# Side chains at a helical interface: a minibinder for valine--tRNA ligase

A lone histidine supplies the only aromatic ring in this binding site, a helical surface made mostly of charged and aliphatic side chains. The target is a sequence from Holdemanella valine--tRNA ligase, possibly a single domain of the enzyme, and the binder is an 86-residue miniprotein that meets it with two helices.

Target sequence: MTNHELAMDALIDLEEEKGKLEKEIARLENEIKRCSGMLKNPGFVNKAPEAKVNAEKEKLASYTEKLEMTKTQLDNILKKLG

Starting binder: SEEERERLAMIRKLRRVIKNVEDGLKAAKKRLARLKRELKAAEAAGADPAEIERLKRQIARTKKLMKVLRKRKKKLKAYKRELEAQ

Co-folded model of the target and the binder:
Amino acid sequence: MTNHELAMDALIDLEEEKGKLEKEIARLENEIKRCSGMLKNPGFVNKAPEAKVNAEKEKLASYTEKLEMTKTQLDNILKKLG
Amino acid sequence: SEEERERLAMIRKLRRVIKNVEDGLKAAKKRLARLKRELKAAEAAGADPAEIERLKRQIARTKKLMKVLRKRKKKLKAYKRELEAQ
């Protein structure tokens, strides 16, 4: 295996991981929008069972935490790509 | 053969990766256009010099990223052509 092939494999792997992280960020941002929208809706907040409202609050917190972690992972990949 | 399957799989991965780089270039072009409009508006409004300098740095960073992405796209496309020629 040549040095050219090794360098290209590393670049390709990093670019693929970047793409996966970007897709996950987009997914999490969409989920956060959905949860936030539901929690701003008086029809949901005032009429749904308390357990369902609390579940959406827990999802929002979880998605937000995961988004921060995924952004950190992306930053690390971007540093490697230069 | 196993070698042919691996070669074809890499070509498919390169197609995906090249598209991701191209999408990154499109996003950088859009960001650059936005930042240039913001800089022009801030200058016209007599904005704080620190804000103007921040915008100029962001523009420079975006231009540098675009240069990096164009070079990366060129390298990836060249490697894809090599594999396709086998």

Every structure and every effect on binding described here is computed, with none measured in the laboratory. Each variant is built from, and compared with, the best design so far, called the incumbent. Substitutions always refer to the binder.

## The middle of the interface

We begin with R72Q+L76P, both on helix 2. Binder R72 lies against target L11, E15 and L81, forming a salt bridge to E15 and a hydrogen bond to the L81 backbone, with the like charge of target K18 nearby. Binder L76 rests on target L11.

Predicted binding is far weaker, and the starting design stays. The variant cannot be placed reliably on the target. Proline lacks the amide hydrogen a helix needs, making it the likely culprit, although the pair does not separate the two effects.

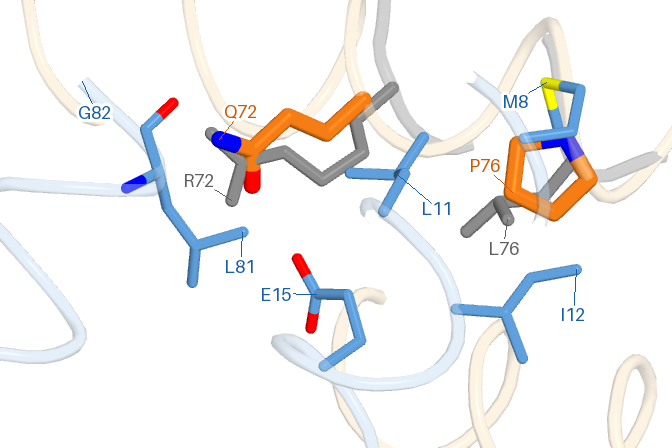
R72Q+L76P laid onto the earlier pose near target L11, E15 and L81, with old side chains gray, new ones orange and target residues blue. In every panel, a dashed line is a polar contact in that particular model; the text goes by what most predictions agree on, which may be fewer bonds.

V21G+L69S alters one position on each helix. Binder V21 only grazes target E15, and binder L69 only grazes target K18.

This variant is predicted to bind better and becomes the incumbent. G21 has no lasting contact, while S69 hydrogen-bonds to target K18. Salt bridges appear from binder R31 to target E29 and from binder R61 to target E68, though R61 also nears the positive target K71. Binder R72 loses both its bridge to target E15 and its closeness to target K18. A small hydroxyl plausibly suits the lysine better than leucine does, but such scattered changes suggest a resettling to which either substitution could contribute.

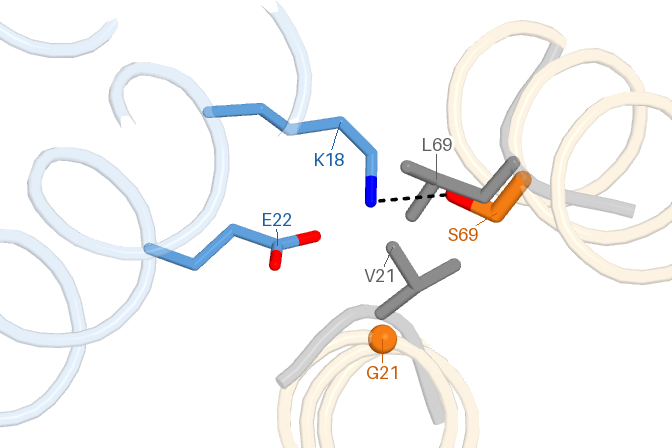
V21G+L69S near target K18 and E22, with the old binder laid onto the new pose.

R72N replaces an arginine that still leans on target L11, E15 and L81, now without a salt bridge.

The substitution is predicted to be advantageous and is carried forward. N72 keeps touching target L11 and E15 and hydrogen-bonds to the glutamate. Binder L65 gains contact with target E22, while binder R61 loses its bridge to target E68. A compact amide may fit here more easily than a long cation with no partner.

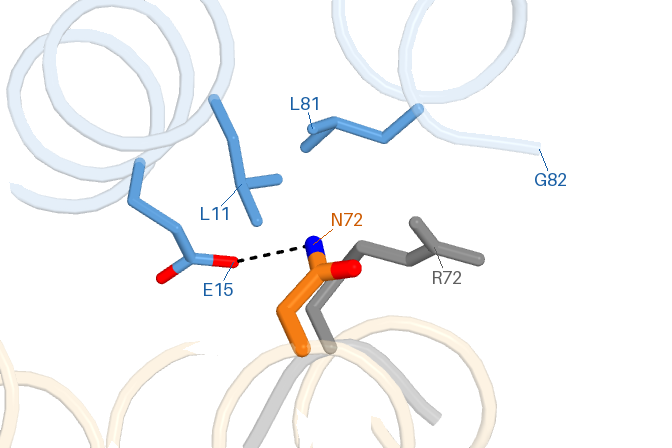
R72N beside target L11, E15 and L81.

## Along the target's N-terminal helix

R16L changes a helix 1 arginine that forms a salt bridge with target E16.

The variant is predicted to bind much worse and is set aside. No dependable pose emerges, so contacts cannot explain the result. Either the missing charge or the new hydrophobic group in polar surroundings could be responsible.

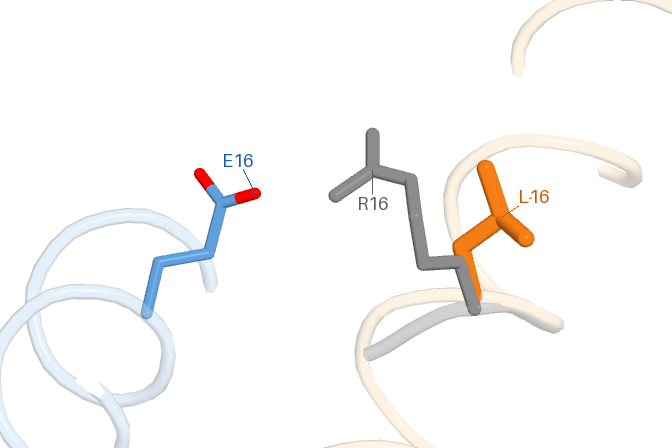
R16L laid onto the earlier pose beside target E16.

Late in helix 2, Y79L replaces a ring that lies over target M8 and I12.

Predicted binding is weaker, so tyrosine stays. L79 reaches only target M8, and binder N72 loses its packing against target L11 and E15. Leucine probably covers too little of this nonpolar patch.

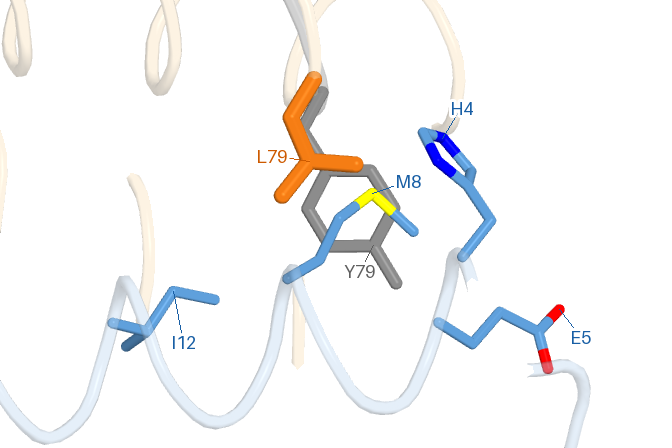
Y79L with target H4, E5, M8 and I12.

## Facing the target's C-terminal helix

L65D concerns a helix 2 leucine that spans both target helices, touching K18, E22 and L78.

The change is predicted to be severely damaging and is dropped. D65 has no stable partner, and the binder adopts a different pose. A carboxylate is probably costly to bury against a leucine and beside a glutamate.

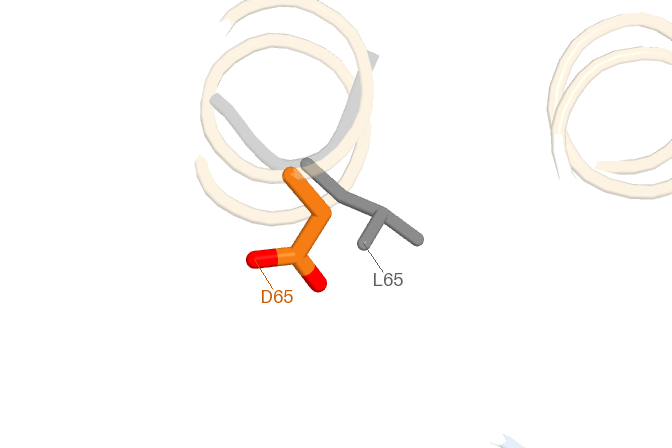
L65D with the old binder laid onto the new pose, where no target residue is near enough to draw.

One turn along, V68G removes a side chain that nestles against target L78 and L81.

This variant is predicted to bind worse, and valine is retained. G68 makes no steady contact; binder R61 also slips off target K71, and binder L65 off target K18. Glycine likely leaves a packing gap and may loosen the helix.

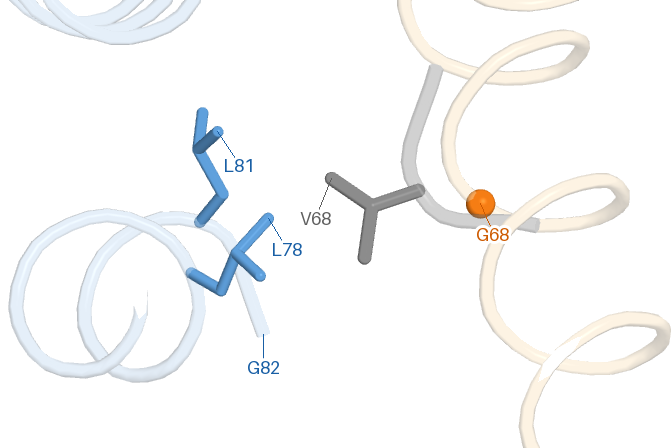
V68G opposite target L78, L81 and G82.

Earlier in helix 2, Q58D replaces a glutamine that hardly reaches target K71.

Predicted binding is stronger, giving a new incumbent. D58 forms a salt bridge with target K71, and binder R61 now packs against target L74 and D75. Some distant contacts fade, including binder Y79 with target I12. Because binder R54 and R61 both lie near the target lysine, an acid plausibly offsets a cluster of positive charge.

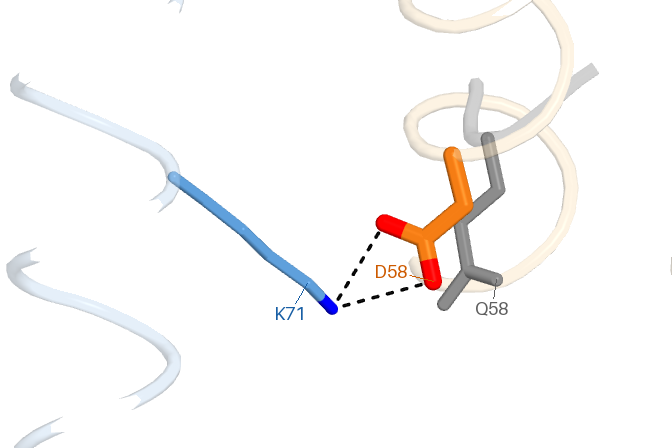
Q58D beside target K71.

## Helix 1 and the charged flanks

M10K exchanges a helix 1 methionine that rests on target I12.

Predicted binding is essentially unchanged, and the incumbent stands. K10 gives up that packing for a salt bridge to target D9, and binder K13 gains one to target D13. The gains and losses appear to cancel.

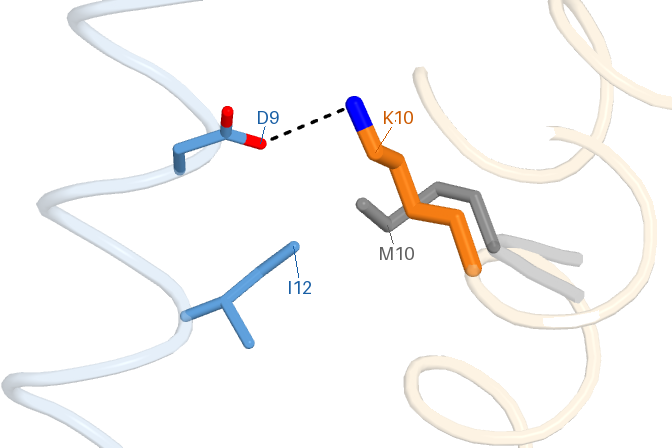
M10K with target D9 and I12.

In G24K+S69K, the helix 1 glycine scarcely meets target E22, while the helix 2 serine hydrogen-bonds to target K18.

The pair is predicted to be damaging and is not kept. K24 lies against target G19 and E22, and K69 bridges to that same glutamate. Gone are the serine's hydrogen bond and one from binder K71 to the backbone of target L81. The new contacts may not repay the added bulk and lost bonds, though neither lysine can be blamed alone.

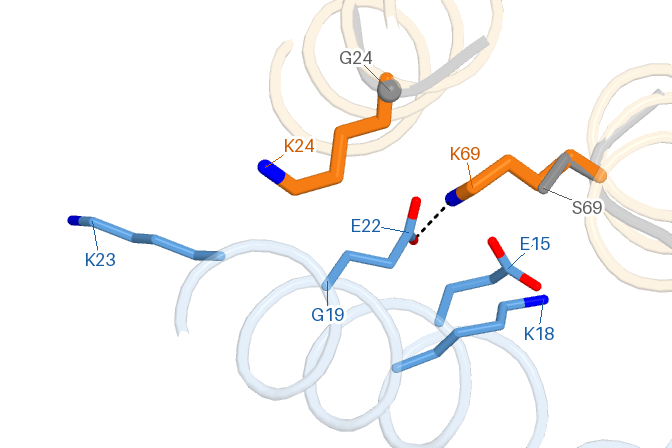
G24K+S69K among target E15, K18, G19, E22 and K23.

R31N+R61Y replaces two arginines. On helix 1, R31 pairs with target E29. On helix 2, R61 runs along target K71, L74 and D75, bridging to the aspartate despite the lysine's like charge.

Predicted binding is much weaker, so both arginines remain. Neither replacement holds a target contact, and binder K64 and L65 lose packing against target L78 and E22, respectively. Removing two charge pairs probably unseats this region, but their separate shares are unknown.

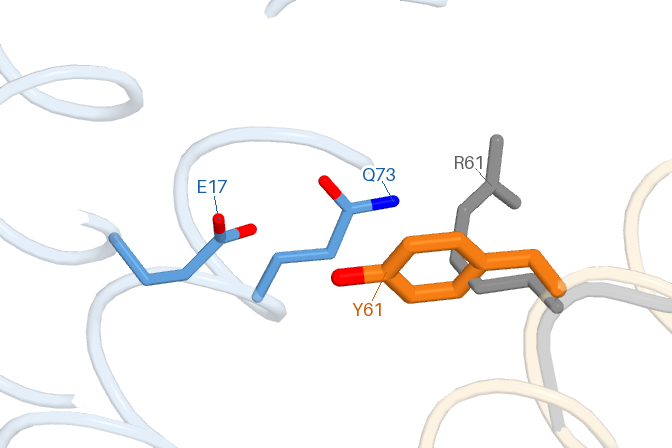
R61Y near target E17 and Q73, with the old binder laid onto the new pose.

## Around the nonpolar patches

K64M alters a helix 2 lysine that leans on target L78.

It is predicted to be tolerated, with no gain to displace the incumbent. M64 touches the same leucine, suggesting that the contact uses the lysine's hydrocarbon stem more than its charge.

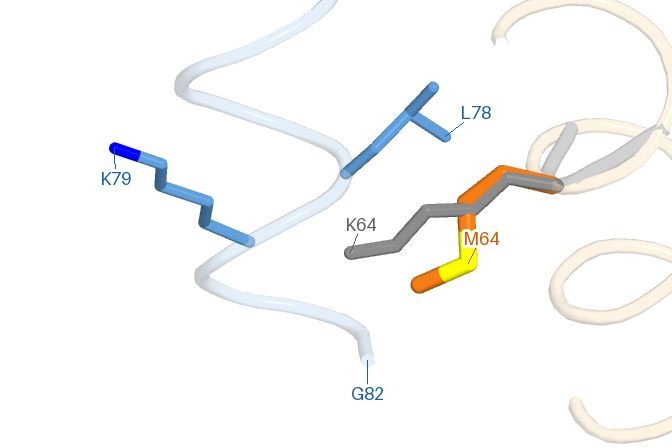
K64M near target L78, K79 and G82.

Y79F removes the hydroxyl from a ring that now sits against target H4 and M8.

The variant is predicted to bind about equally well, and tyrosine stays. F79 preserves both contacts. Set beside Y79L, this suggests that the aromatic ring matters and the hydroxyl is dispensable.

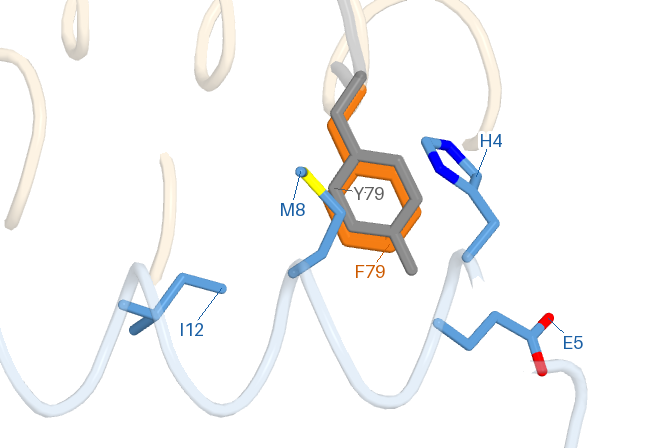
Y79F with target H4, E5, M8 and I12.

On helix 1, K13R replaces a lysine that covers target I12 and pairs with target E16.

Predicted binding holds level, leaving the incumbent in place. R13 keeps both interactions and adds a bridge to target D13. An extra surface salt bridge may be worth little because water already solvates both charges well.

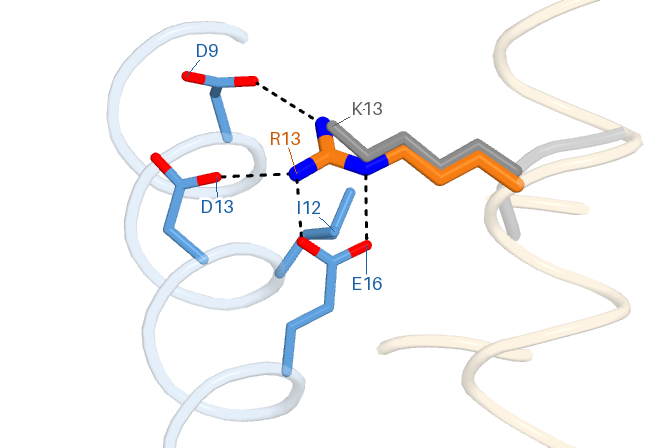
K13R facing target D9, I12, D13 and E16.

## Charge pairs on each helix

D58T changes the binder aspartate that pairs with target K71.

This variant is predicted to bind far worse and is discarded. T58 has no persistent contact, binder R61 loses its packing on target L74 and D75, and binder R34 loses its bridge to target E29. Both neutral residues tried here trail aspartate, which points to charge; threonine's branched side chain may also strain the helix.

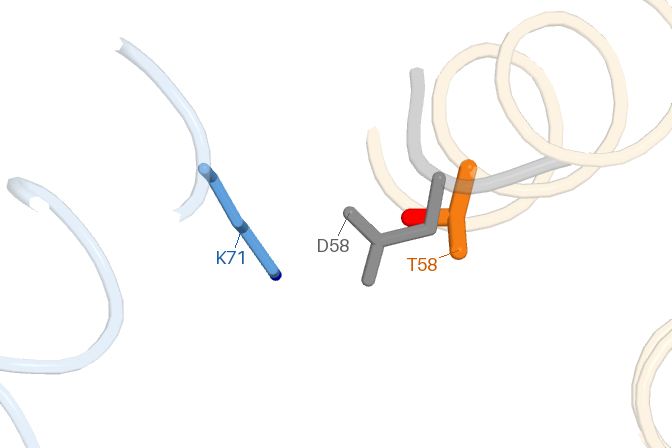
D58T beside target K71.

R16T returns to the binder arginine that bridges to target E16.

The substitution is predicted to be tolerated, though it is not adopted. T16 makes no lasting contact, so the bridge seems dispensable. The result for R16L therefore probably reflects leucine itself, or the earlier incumbent in which it was tested, more than the loss of charge.

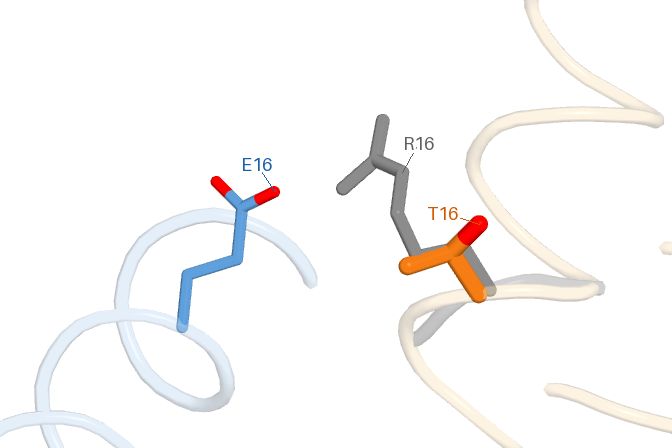
R16T beside target E16.

## Near the target's C terminus

K64L revisits the binder lysine lying against target L78.

Predicted binding is about the same, and lysine is retained. L64 maintains the contact, as methionine does, so a stretch of nonpolar side chain appears sufficient here.

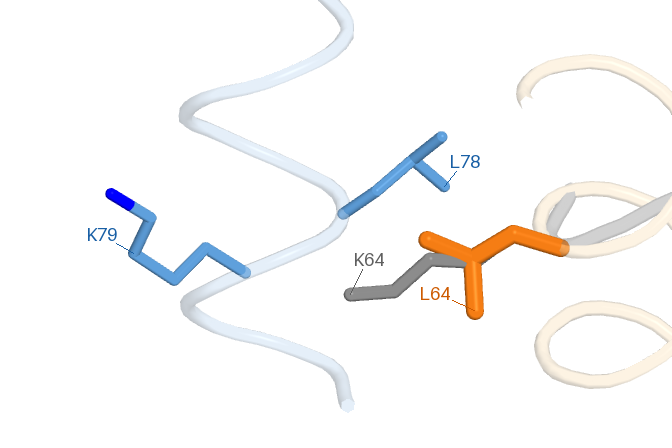
K64L near target L78 and K79.

L14W+V68K changes a helix 1 leucine touching target I12 and the helix 2 valine touching target L78 and L81.

The combination is predicted to be highly damaging and is rejected. It yields no trustworthy pose. Tryptophan may crowd the isoleucine, and lysine may force a charge against the two leucines, but neither is tested alone.

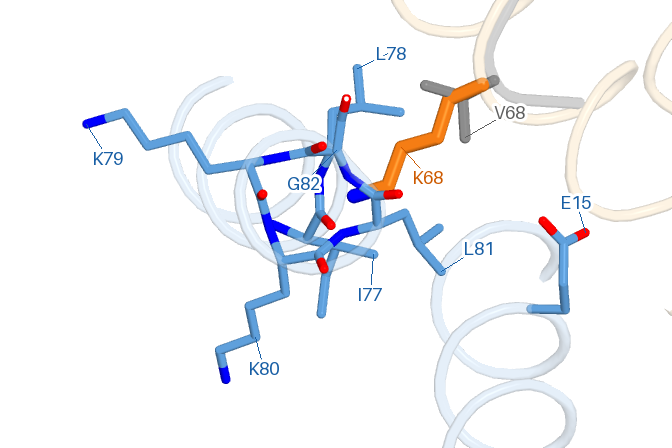
V68K laid onto the earlier pose near target E15, L78 and L81.

K71E reverses the charge of the binder's own K71, on helix 2, which hydrogen-bonds to the backbone of target L81.

Predicted binding scarcely moves, and the incumbent is kept. E71 has no steady partner, suggesting that this peripheral hydrogen bond contributes little.

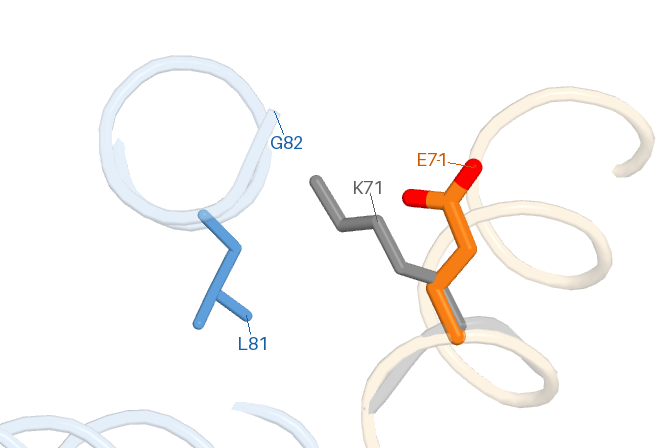
K71E near target L81 and G82.

## The interface as a whole

The best design carries V21G+Q58D+L69S+R72N. It is predicted to bind far better than the start, with a confidently modelled interface.

Final binder: SEEERERLAMIRKLRRVIKNGEDGLKAAKKRLARLKRELKAAEAAGADPAEIERLKRDIARTKKLMKVSRKNKKKLKAYKRELEAQ

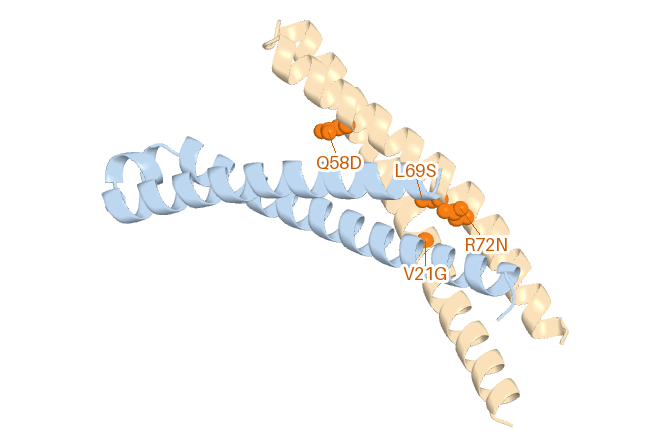
The final complex, with the target pale blue, the binder pale orange and side chains that differ from the start as orange spheres.

The predictions favor a nonpolar stripe on binder helix 2: leucine at 65 and valine at 68 against the patch formed by target L74, L78 and L81, and an aromatic ring at 79 against target H4 and M8. Beside it they favor compact polar residues, with asparagine at 72 for target E15 and serine at 69 for target K18, the serine's benefit being seen only together with glycine at 21.

Among the charges, the clearest preference is for aspartate at binder 58, opposite target K71. Binder arginines 31 and 61, facing target E29 and D75, are supported as a pair. Binder positions 10, 13, 64 and 71 accept the alternatives tried, and 16 accepts threonine, although leucine there is disfavored.

The predictions argue against putting charge into the nonpolar stripe, trimming its side chains, placing lysines at both 24 and 69 and, probably, interrupting helix 2 with proline. They reward a salt bridge according to its surroundings, so simply adding one is no assurance of stronger predicted binding.